The target is a hemerythrin-like domain-containing protein from Leptospira.

Target sequence: MNIEFYKIQYAEIQKLLNDIEKRLLGEISEDMDELLHELASFSARLKLHLNLEENWIYPEIKNLQLENNLSLAEGFKSRTVDLKNSFKNYYFNWLLPSSILRNESQFREETEKLIFNLRNRIRKEESEVYVLF

Starting minibinder sequence: MEDEKIVFSVYVPGKDGYENPKEFTLEGSLKELSEDSGVSEEEVKKFVELMLSVFDDFENNEENLKKSKKFLEKIAKKQKKRKK

Here is the predicted structure of the unmutated complex.
Amino acid sequence: MNIEFYKIQYAEIQKLLNDIEKRLLGEISEDMDELLHELASFSARLKLHLNLEENWIYPEIKNLQLENNLSLAEGFKSRTVDLKNSFKNYYFNWLLPSSILRNESQFREETEKLIFNLRNRIRKEESEVYVLF
Amino acid sequence: MEDEKIVFSVYVPGKDGYENPKEFTLEGSLKELSEDSGVSEEEVKKFVELMLSVFDDFENNEENLKKSKKFLEKIAKKQKKRKK
């Protein structure tokens, strides 16, 4: 397993998060098409990354010769399930441009929260899980 | 969703699985996507809803993406012609 592949995917996700965050500082309606494409790319990349982690990293955590490997594996899986559920709800809420435009304040708040939580997850996974590979 | 332009993307496995995945972006209203795909708006809506739920089951996700690859390729080809 090549852990650098997963780090590169998180770097791509961070780039998309930076682009989205910049949109939130400005007028959302001015660049709606760009926002929609950035959200779509971000969603696709995140879905891919989480699926790859669950199928390839999670089993390898269980194969580590560590006293706490099963606890690490279950924690990793639990956080992955939680993120999948919260992101699914986020994306369904904001798929339509009219939903964003009618609810700009809520969209900004939920997007900022998602970005904050995802950046915290990236730091946690890279510092606690990825270092083991 | 019926009248509004939606944009969503999905990665599908390529020849080497997910090491070199292909990204497909669907863009348009349900009506435009129906015209591009040659299937009804209801079938397009079901496909979009399926792709949006892809997180819930990885085994169904991979199978559903493989079943849908031809559909995605057809829409992508039509969208390239339209943008030209």

All structures and binding changes here are computed, not measured, and reflect a model's assessment of each variant's interface.

The first candidate is N64K, at a position in the binder's third helix with no stable target contact. Under N64K, the interface is predicted to become neither stronger nor weaker. Lys64 also stays clear of the target. Binder Val54 gains contact with target Lys84 while binder Phe55 and Phe58 lose some packing, apparently to little net effect. The starting design remains the baseline.

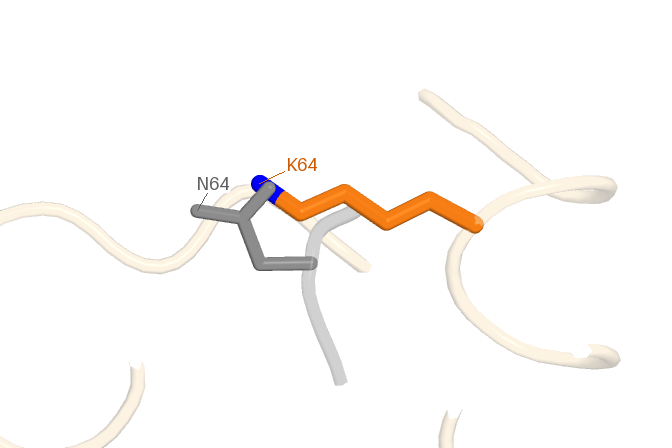
N64K, with the old binder laid onto the new pose, the old side chain gray and the new one orange; target residues, blue in other close-ups, are too distant to draw. Here and below, any dashes link polar atoms that lie close in one sampled model; the text goes by what most predictions agree on, which may be fewer bonds.

K5E+S9G+D36R+L52M changes loop residue Lys5, salt-bridged to target Asp33; first-strand Ser9, against target Ala40; first-helix Asp36, without a contact; and second-helix Leu52, against target Tyr91 and Phe92. The set is predicted to be detrimental to binding. Met52 keeps both aromatic partners, but Gly9 only grazes the target and Glu5 loses the salt bridge. Lost packing and charge pairing may both contribute.

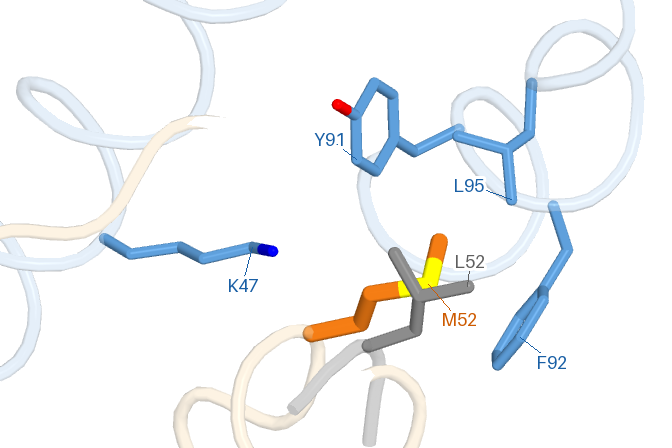
L52M beside target Lys47, Tyr91, Phe92 and Leu95.

E27P+F58H replaces second-strand Glu27, which hydrogen-bonds to target His37 near the like-charged Asp33, and loop residue Phe58, which rests on target Asn51 and Asn55. The variant shows greatly reduced predicted binding. It cannot be placed reliably, so its contacts are unknown. Proline lacks a backbone amide hydrogen and could disrupt the strand, though its effect is not isolated.

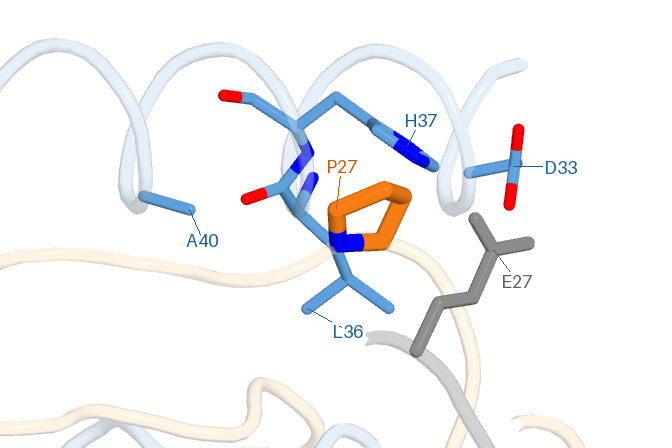
E27P laid onto the baseline pose, near target Asp33, Leu36, His37 and Ala40.

D56S alters a loop aspartate with no lasting target contact. The modelled interface becomes neither stronger nor weaker, and the baseline stands. Ser56 only brushes target Lys84, suggesting that this position contributes little at this stage.

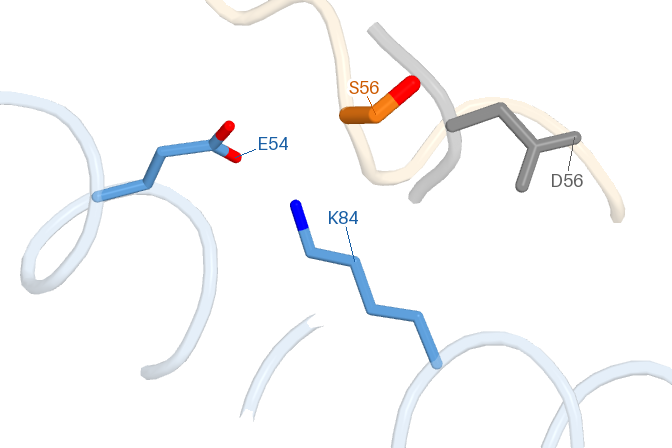
D56S near target Glu54 and Lys84, with the old binder laid onto the new pose.

E4D+K5E+S29E+N61A falls entirely in loops. Binder Glu4 lies against target Pro97 and hydrogen-bonds to Ser98, Lys5 pairs with target Asp33, and the other two have no steady partners. The combination is predicted to be highly detrimental. No dependable pose emerges, perhaps because shortening Glu4 and reversing its neighbor's charge loosens this end of the interface.

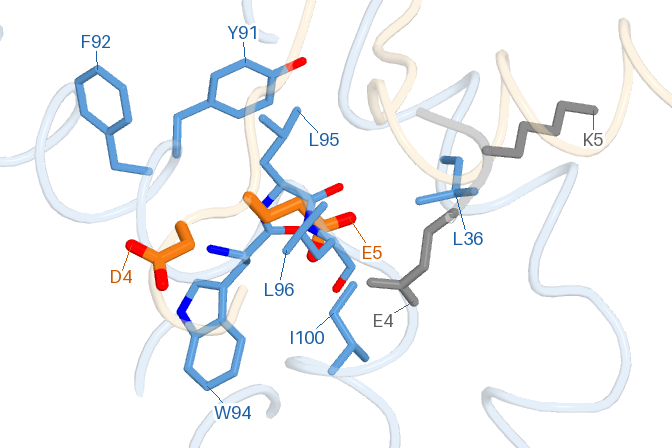
E4D+K5E laid onto the baseline pose, with target residues including Leu36, Leu95 and Leu96.

M51E changes a second-helix methionine that has a backbone hydrogen bond with target Lys47. The variant shows improved predicted binding and becomes the baseline. Glu51 keeps that bond and adds a salt bridge to the same lysine. This substitution stands alone, so the gain belongs to it, most likely through placing a negative charge beside a positive one.

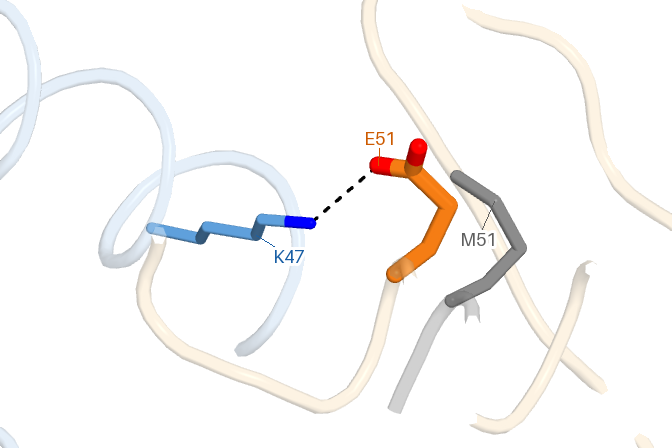
M51E beside target Lys47.

E23D+F58R alters second-strand Glu23, now hydrogen-bonded to target Ser41, and Phe58, resting on target Asn55. Under this pair, the interface is expected to weaken. Arg58 still meets that asparagine, but Asp23 loses its bond, plausibly because it is too short, and binder Phe8 no longer packs against target Tyr91. Either substitution could be responsible.

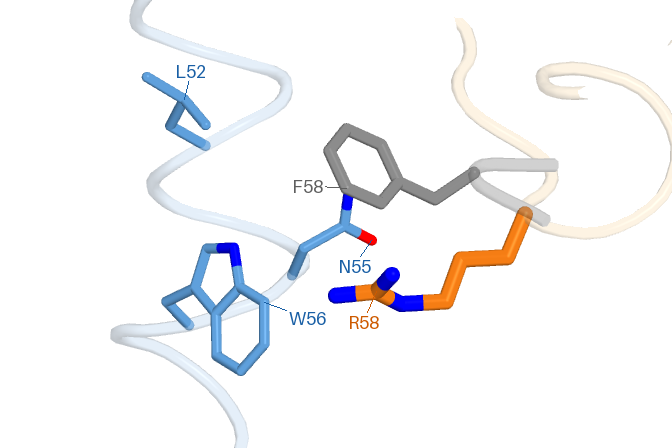
F58R beside target Leu52, Asn55 and Trp56.

F8W+T25S+L52Y+V54Q changes first-strand Phe8, against target Tyr91; second-strand Thr25, grazing target His37; Leu52, against target Tyr91 and Phe92; and loop residue Val54, without a steady contact. The set is predicted to be highly detrimental. Tyr52 additionally reaches target Phe87, while Trp8, Ser25 and Gln54 make only glancing contacts. Larger rings may fit poorly around target Tyr91, even when they touch new neighbors.

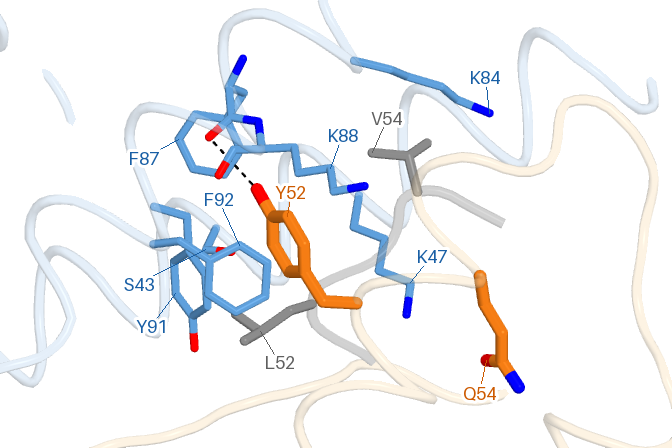
L52Y+V54Q with target residues including Lys47, Phe87, Tyr91 and Phe92.

F8L+S9A+V54S+N64E replaces Phe8, against target Tyr91, Ser9, against target Ala40, and the unengaged Val54 and Asn64. The variant shows essentially unchanged predicted binding and is not kept. Leu8 and Ala9 preserve the packing, so position 8 seems not to need a ring. Ser54 gains a backbone hydrogen bond with target Lys47, perhaps offset by binder Glu23 losing its bond to target Ser41.

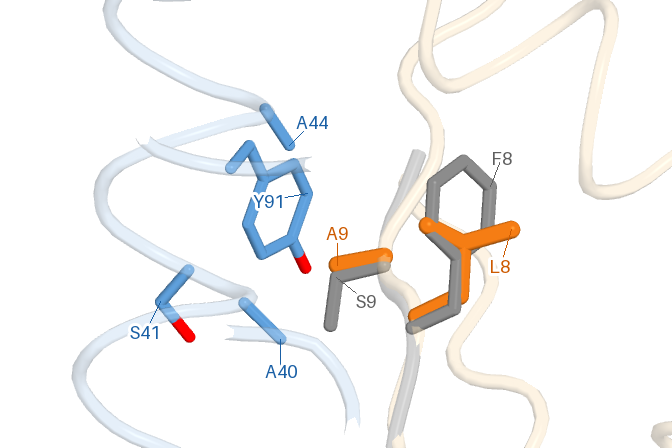
F8L+S9A beside target Ala40, Ser41, Ala44 and Tyr91.

E4F+D56G removes two loop acids. Glu4 lies along target Leu96 to Ser98, bonding to that serine's backbone and side chain, while Asp56 now forms a salt bridge with target Lys84 near the like-charged Glu54. The interface is predicted to become much weaker, and the pose is uncertain. Neither replacement can reproduce those polar interactions, and glycine may also slacken its loop.

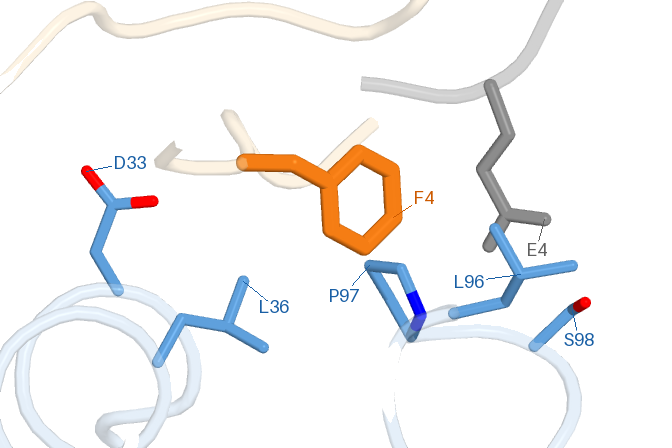
E4F laid onto the baseline pose, with target residues including Leu96, Pro97 and Ser98.

F8L+L52V+V54S+E59Y changes Phe8 and Leu52, at the aromatic patch of target Tyr91 and Phe92, plus loop residues Val54 and Glu59, which lack stable contacts. The set is predicted to be beneficial and becomes the baseline. Leu8 and Val52 retain their partners, Tyr59 meets target Lys47, Leu48 and Asn51, and binder Asn60 hydrogen-bonds to target Asn51 and Asn55. Since F8L and V54S also appear in a neutral candidate, the compact valine or the added tyrosine surface seems the likelier cause, but neither is isolated.

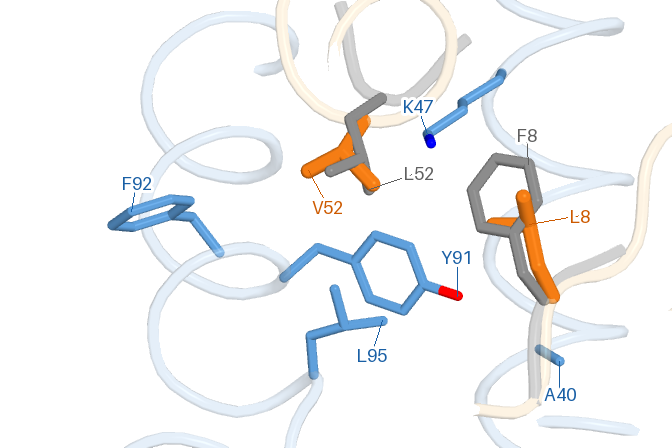
F8L+L52V with target residues including Tyr91, Phe92 and Leu95.

M1F+V48F replaces terminal Met1, against target Leu96, and second-helix Val48, which grazes target Leu95. The variant shows reduced predicted binding. Phe1 keeps its partner, but Phe48 finds none, and binder Val52 loses target Phe92. Extra bulk at position 48 may disturb how the helix sits.

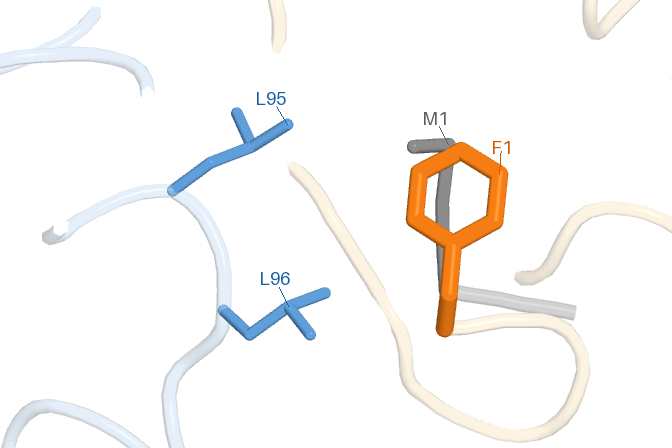
M1F beside target Leu95 and Leu96.

E4D+S9P alters Glu4, bonded to target Ser98, and Ser9, against target Ala40. Under this pair, the computed interface becomes much weaker. Asp4 keeps the hydrogen bonds and Pro9 adds target Ala44, but the pose shifts, and binder Met1, Val7 and Leu8 lose packing. Proline may distort the strand, or the shorter acid may pull the binder out of place.

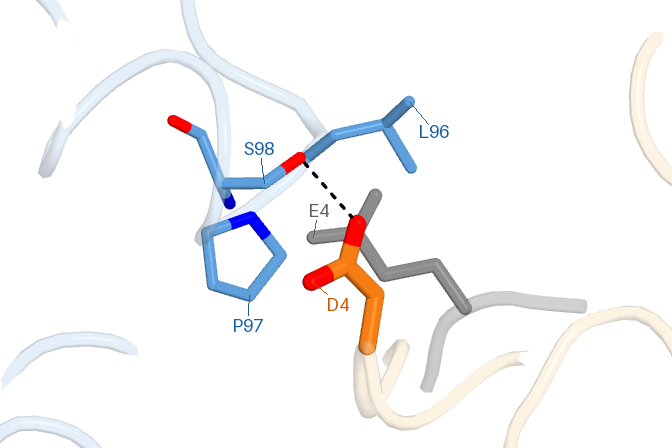
E4D beside target Leu96, Pro97 and Ser98.

V10R+T25S changes two strand residues that lightly touch target Ala44 and His37, respectively. The pair is predicted to be highly detrimental. With no reliable pose, contacts cannot explain the result. A long, charged arginine may be hard to accommodate in valine's place, though T25S could also contribute.

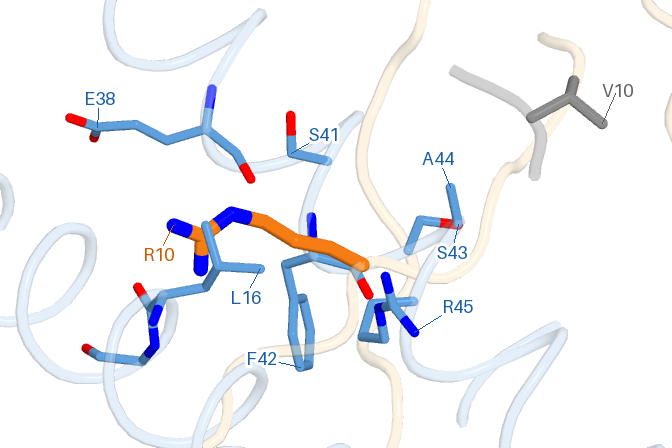
V10R laid onto the baseline pose, with target residues including Ser41, Ala44 and Arg45.

E2K reverses a charge in the binder's opening loop, where Glu2 has no steady target partner. The variant shows about the same predicted binding, and the baseline stays. Lys2 is equally unengaged, which probably explains the tolerance.

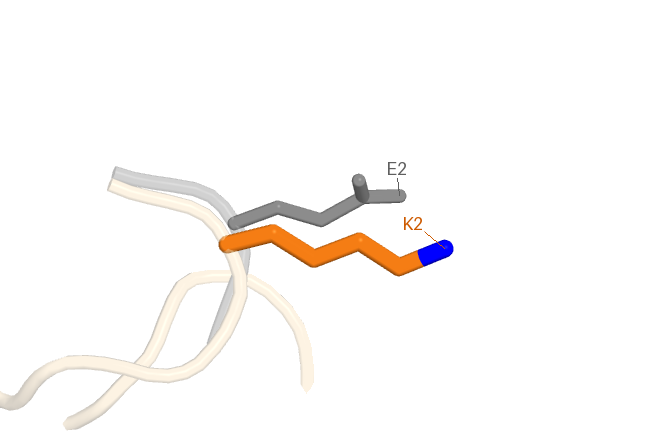
E2K, with no target residue near enough to draw.

S9V+K84R changes Ser9, against target Ala40, and the binder's own terminal Lys84, which has no stable contact. The interface is predicted to become stronger, making this the baseline. Val9 spans target Ala40, Ser41 and Ala44, while Arg84 stays free. Elsewhere, binder Val52 gains target Leu95 and binder Ser54 bonds with target Lys47, although binder Tyr59 loses packing. The substitutions are not separated, but valine suits strands and plausibly fills the space over these small target residues.

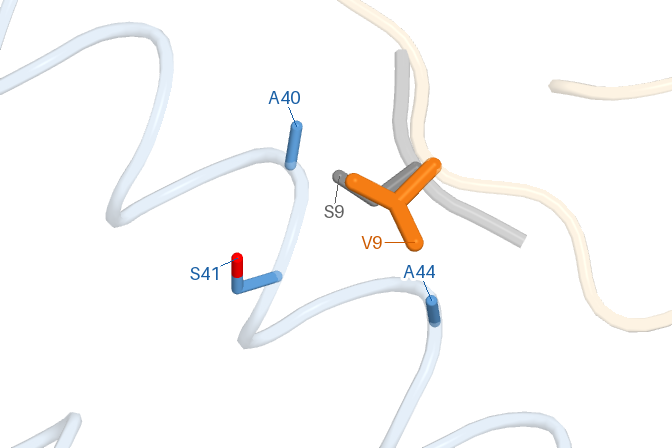
S9V beside target Ala40, Ser41 and Ala44.

V9A+E27S+V52K+S53E replaces Val9, on that same patch; Glu27, bonded to target His37; Val52, against target Tyr91, Phe92 and Leu95; and second-helix Ser53, grazing target Lys88. The set is predicted to be detrimental. Ala9 keeps only target Ala40, Lys52 keeps only target Phe92, Ser27 loses the hydrogen bond, and Glu53 forms no salt bridge. Thinner hydrophobic packing is a likely contributor.

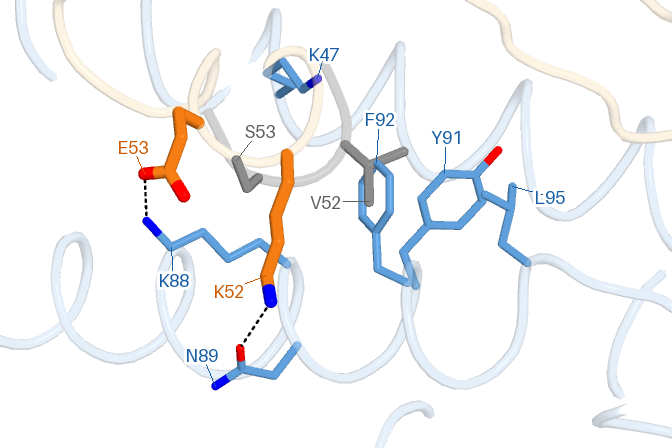
V52K+S53E with target residues including Lys88, Tyr91, Phe92 and Leu95.

E19L+F55Y alters two loop residues: Glu19, against target Trp56, and Phe55, nestled among target Lys47, Leu50, Lys84 and Lys88. The variant shows greatly reduced predicted binding. Leu19 merely brushes target Leu48, and Tyr55 holds no stable contact. The added hydroxyl may be unwelcome between the leucine and the lysines' hydrocarbon stems, though losing the tryptophan contact could matter too.

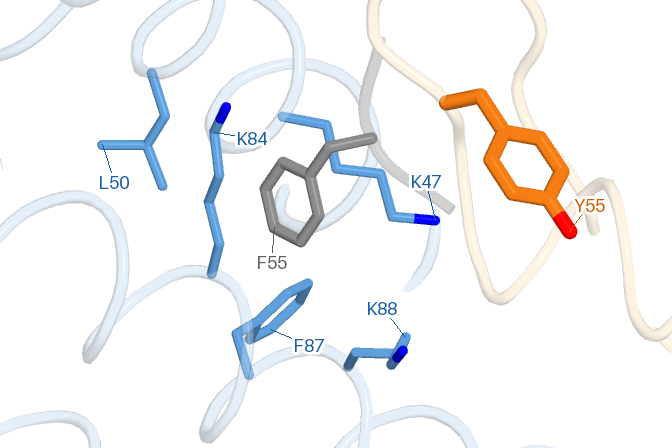
F55Y with target Lys47, Leu50, Lys84, Phe87 and Lys88.

K5E+P21V+S53P+S54V changes Lys5, paired with target Asp33; loop residue Pro21, against target Leu48; Ser53, grazing target Lys88; and Ser54, with its backbone hydrogen bond to target Lys47. The interface is expected to become much weaker. No trustworthy pose results, but charge repulsion at position 5 and a proline in the helix are both plausible causes.

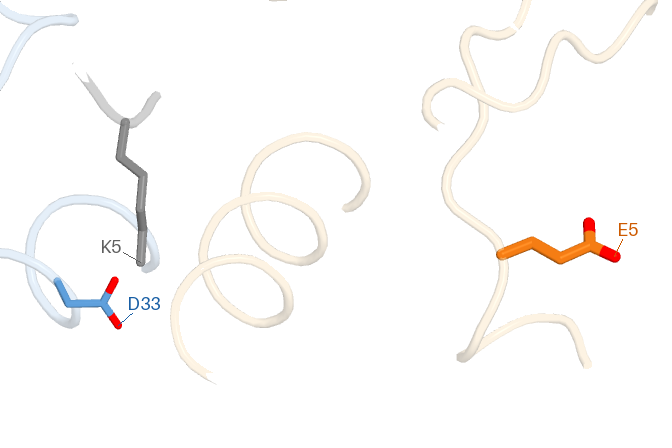
K5E laid onto the baseline pose, beside target Asp33.

The best design overall carries F8L+S9V+M51E+L52V+V54S+E59Y+K84R. It is predicted to bind far better than the start, with a confidently modelled interface.

Final sequence: MEDEKIVLVVYVPGKDGYENPKEFTLEGSLKELSEDSGVSEEEVKKFVELEVSSFDDFYNNEENLKKSKKFLEKIAKKQKKRKR

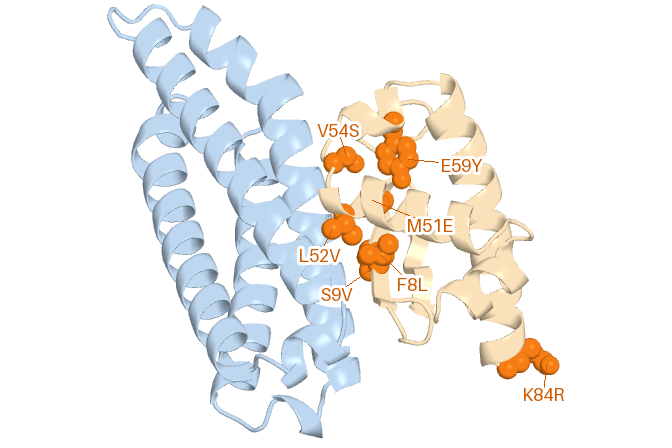
The final complex, with the target pale blue, the binder pale orange and side chains that differ from the start as orange spheres.

For this target, the predictions favor compact hydrophobic side chains against its helices. Binder Val7 and Val9 cover the surface around target Ala40, while binder Leu8 and Val52 meet the patch formed by target Tyr91, Phe92 and Leu95. Rings have their places elsewhere: binder Tyr11 and Tyr18 lie against target Leu48, and binder Phe55 sits by target Leu50 and the surrounding lysines. Positions 7, 11 and 18 are never varied, so their roles rest on modelled contacts alone.

Around this packing, the predictions favor matched polar partners. The clearest evidence is for glutamate at binder position 51, facing target Lys47. The best design also keeps Glu4 for target Ser98, Lys5 for target Asp33 and Glu27 for target His37, whereas charge changes at binder positions 2 and 64 make little difference.

The predictions disfavor candidates that put proline into the binder's strands or second helix, reverse the charge of Lys5, replace Glu4 or Phe55, or add bulk or charge at positions 8, 10, 48 and 52. These warnings all come from combined substitutions, so each marks a likely risk whose individual cost remains uncertain.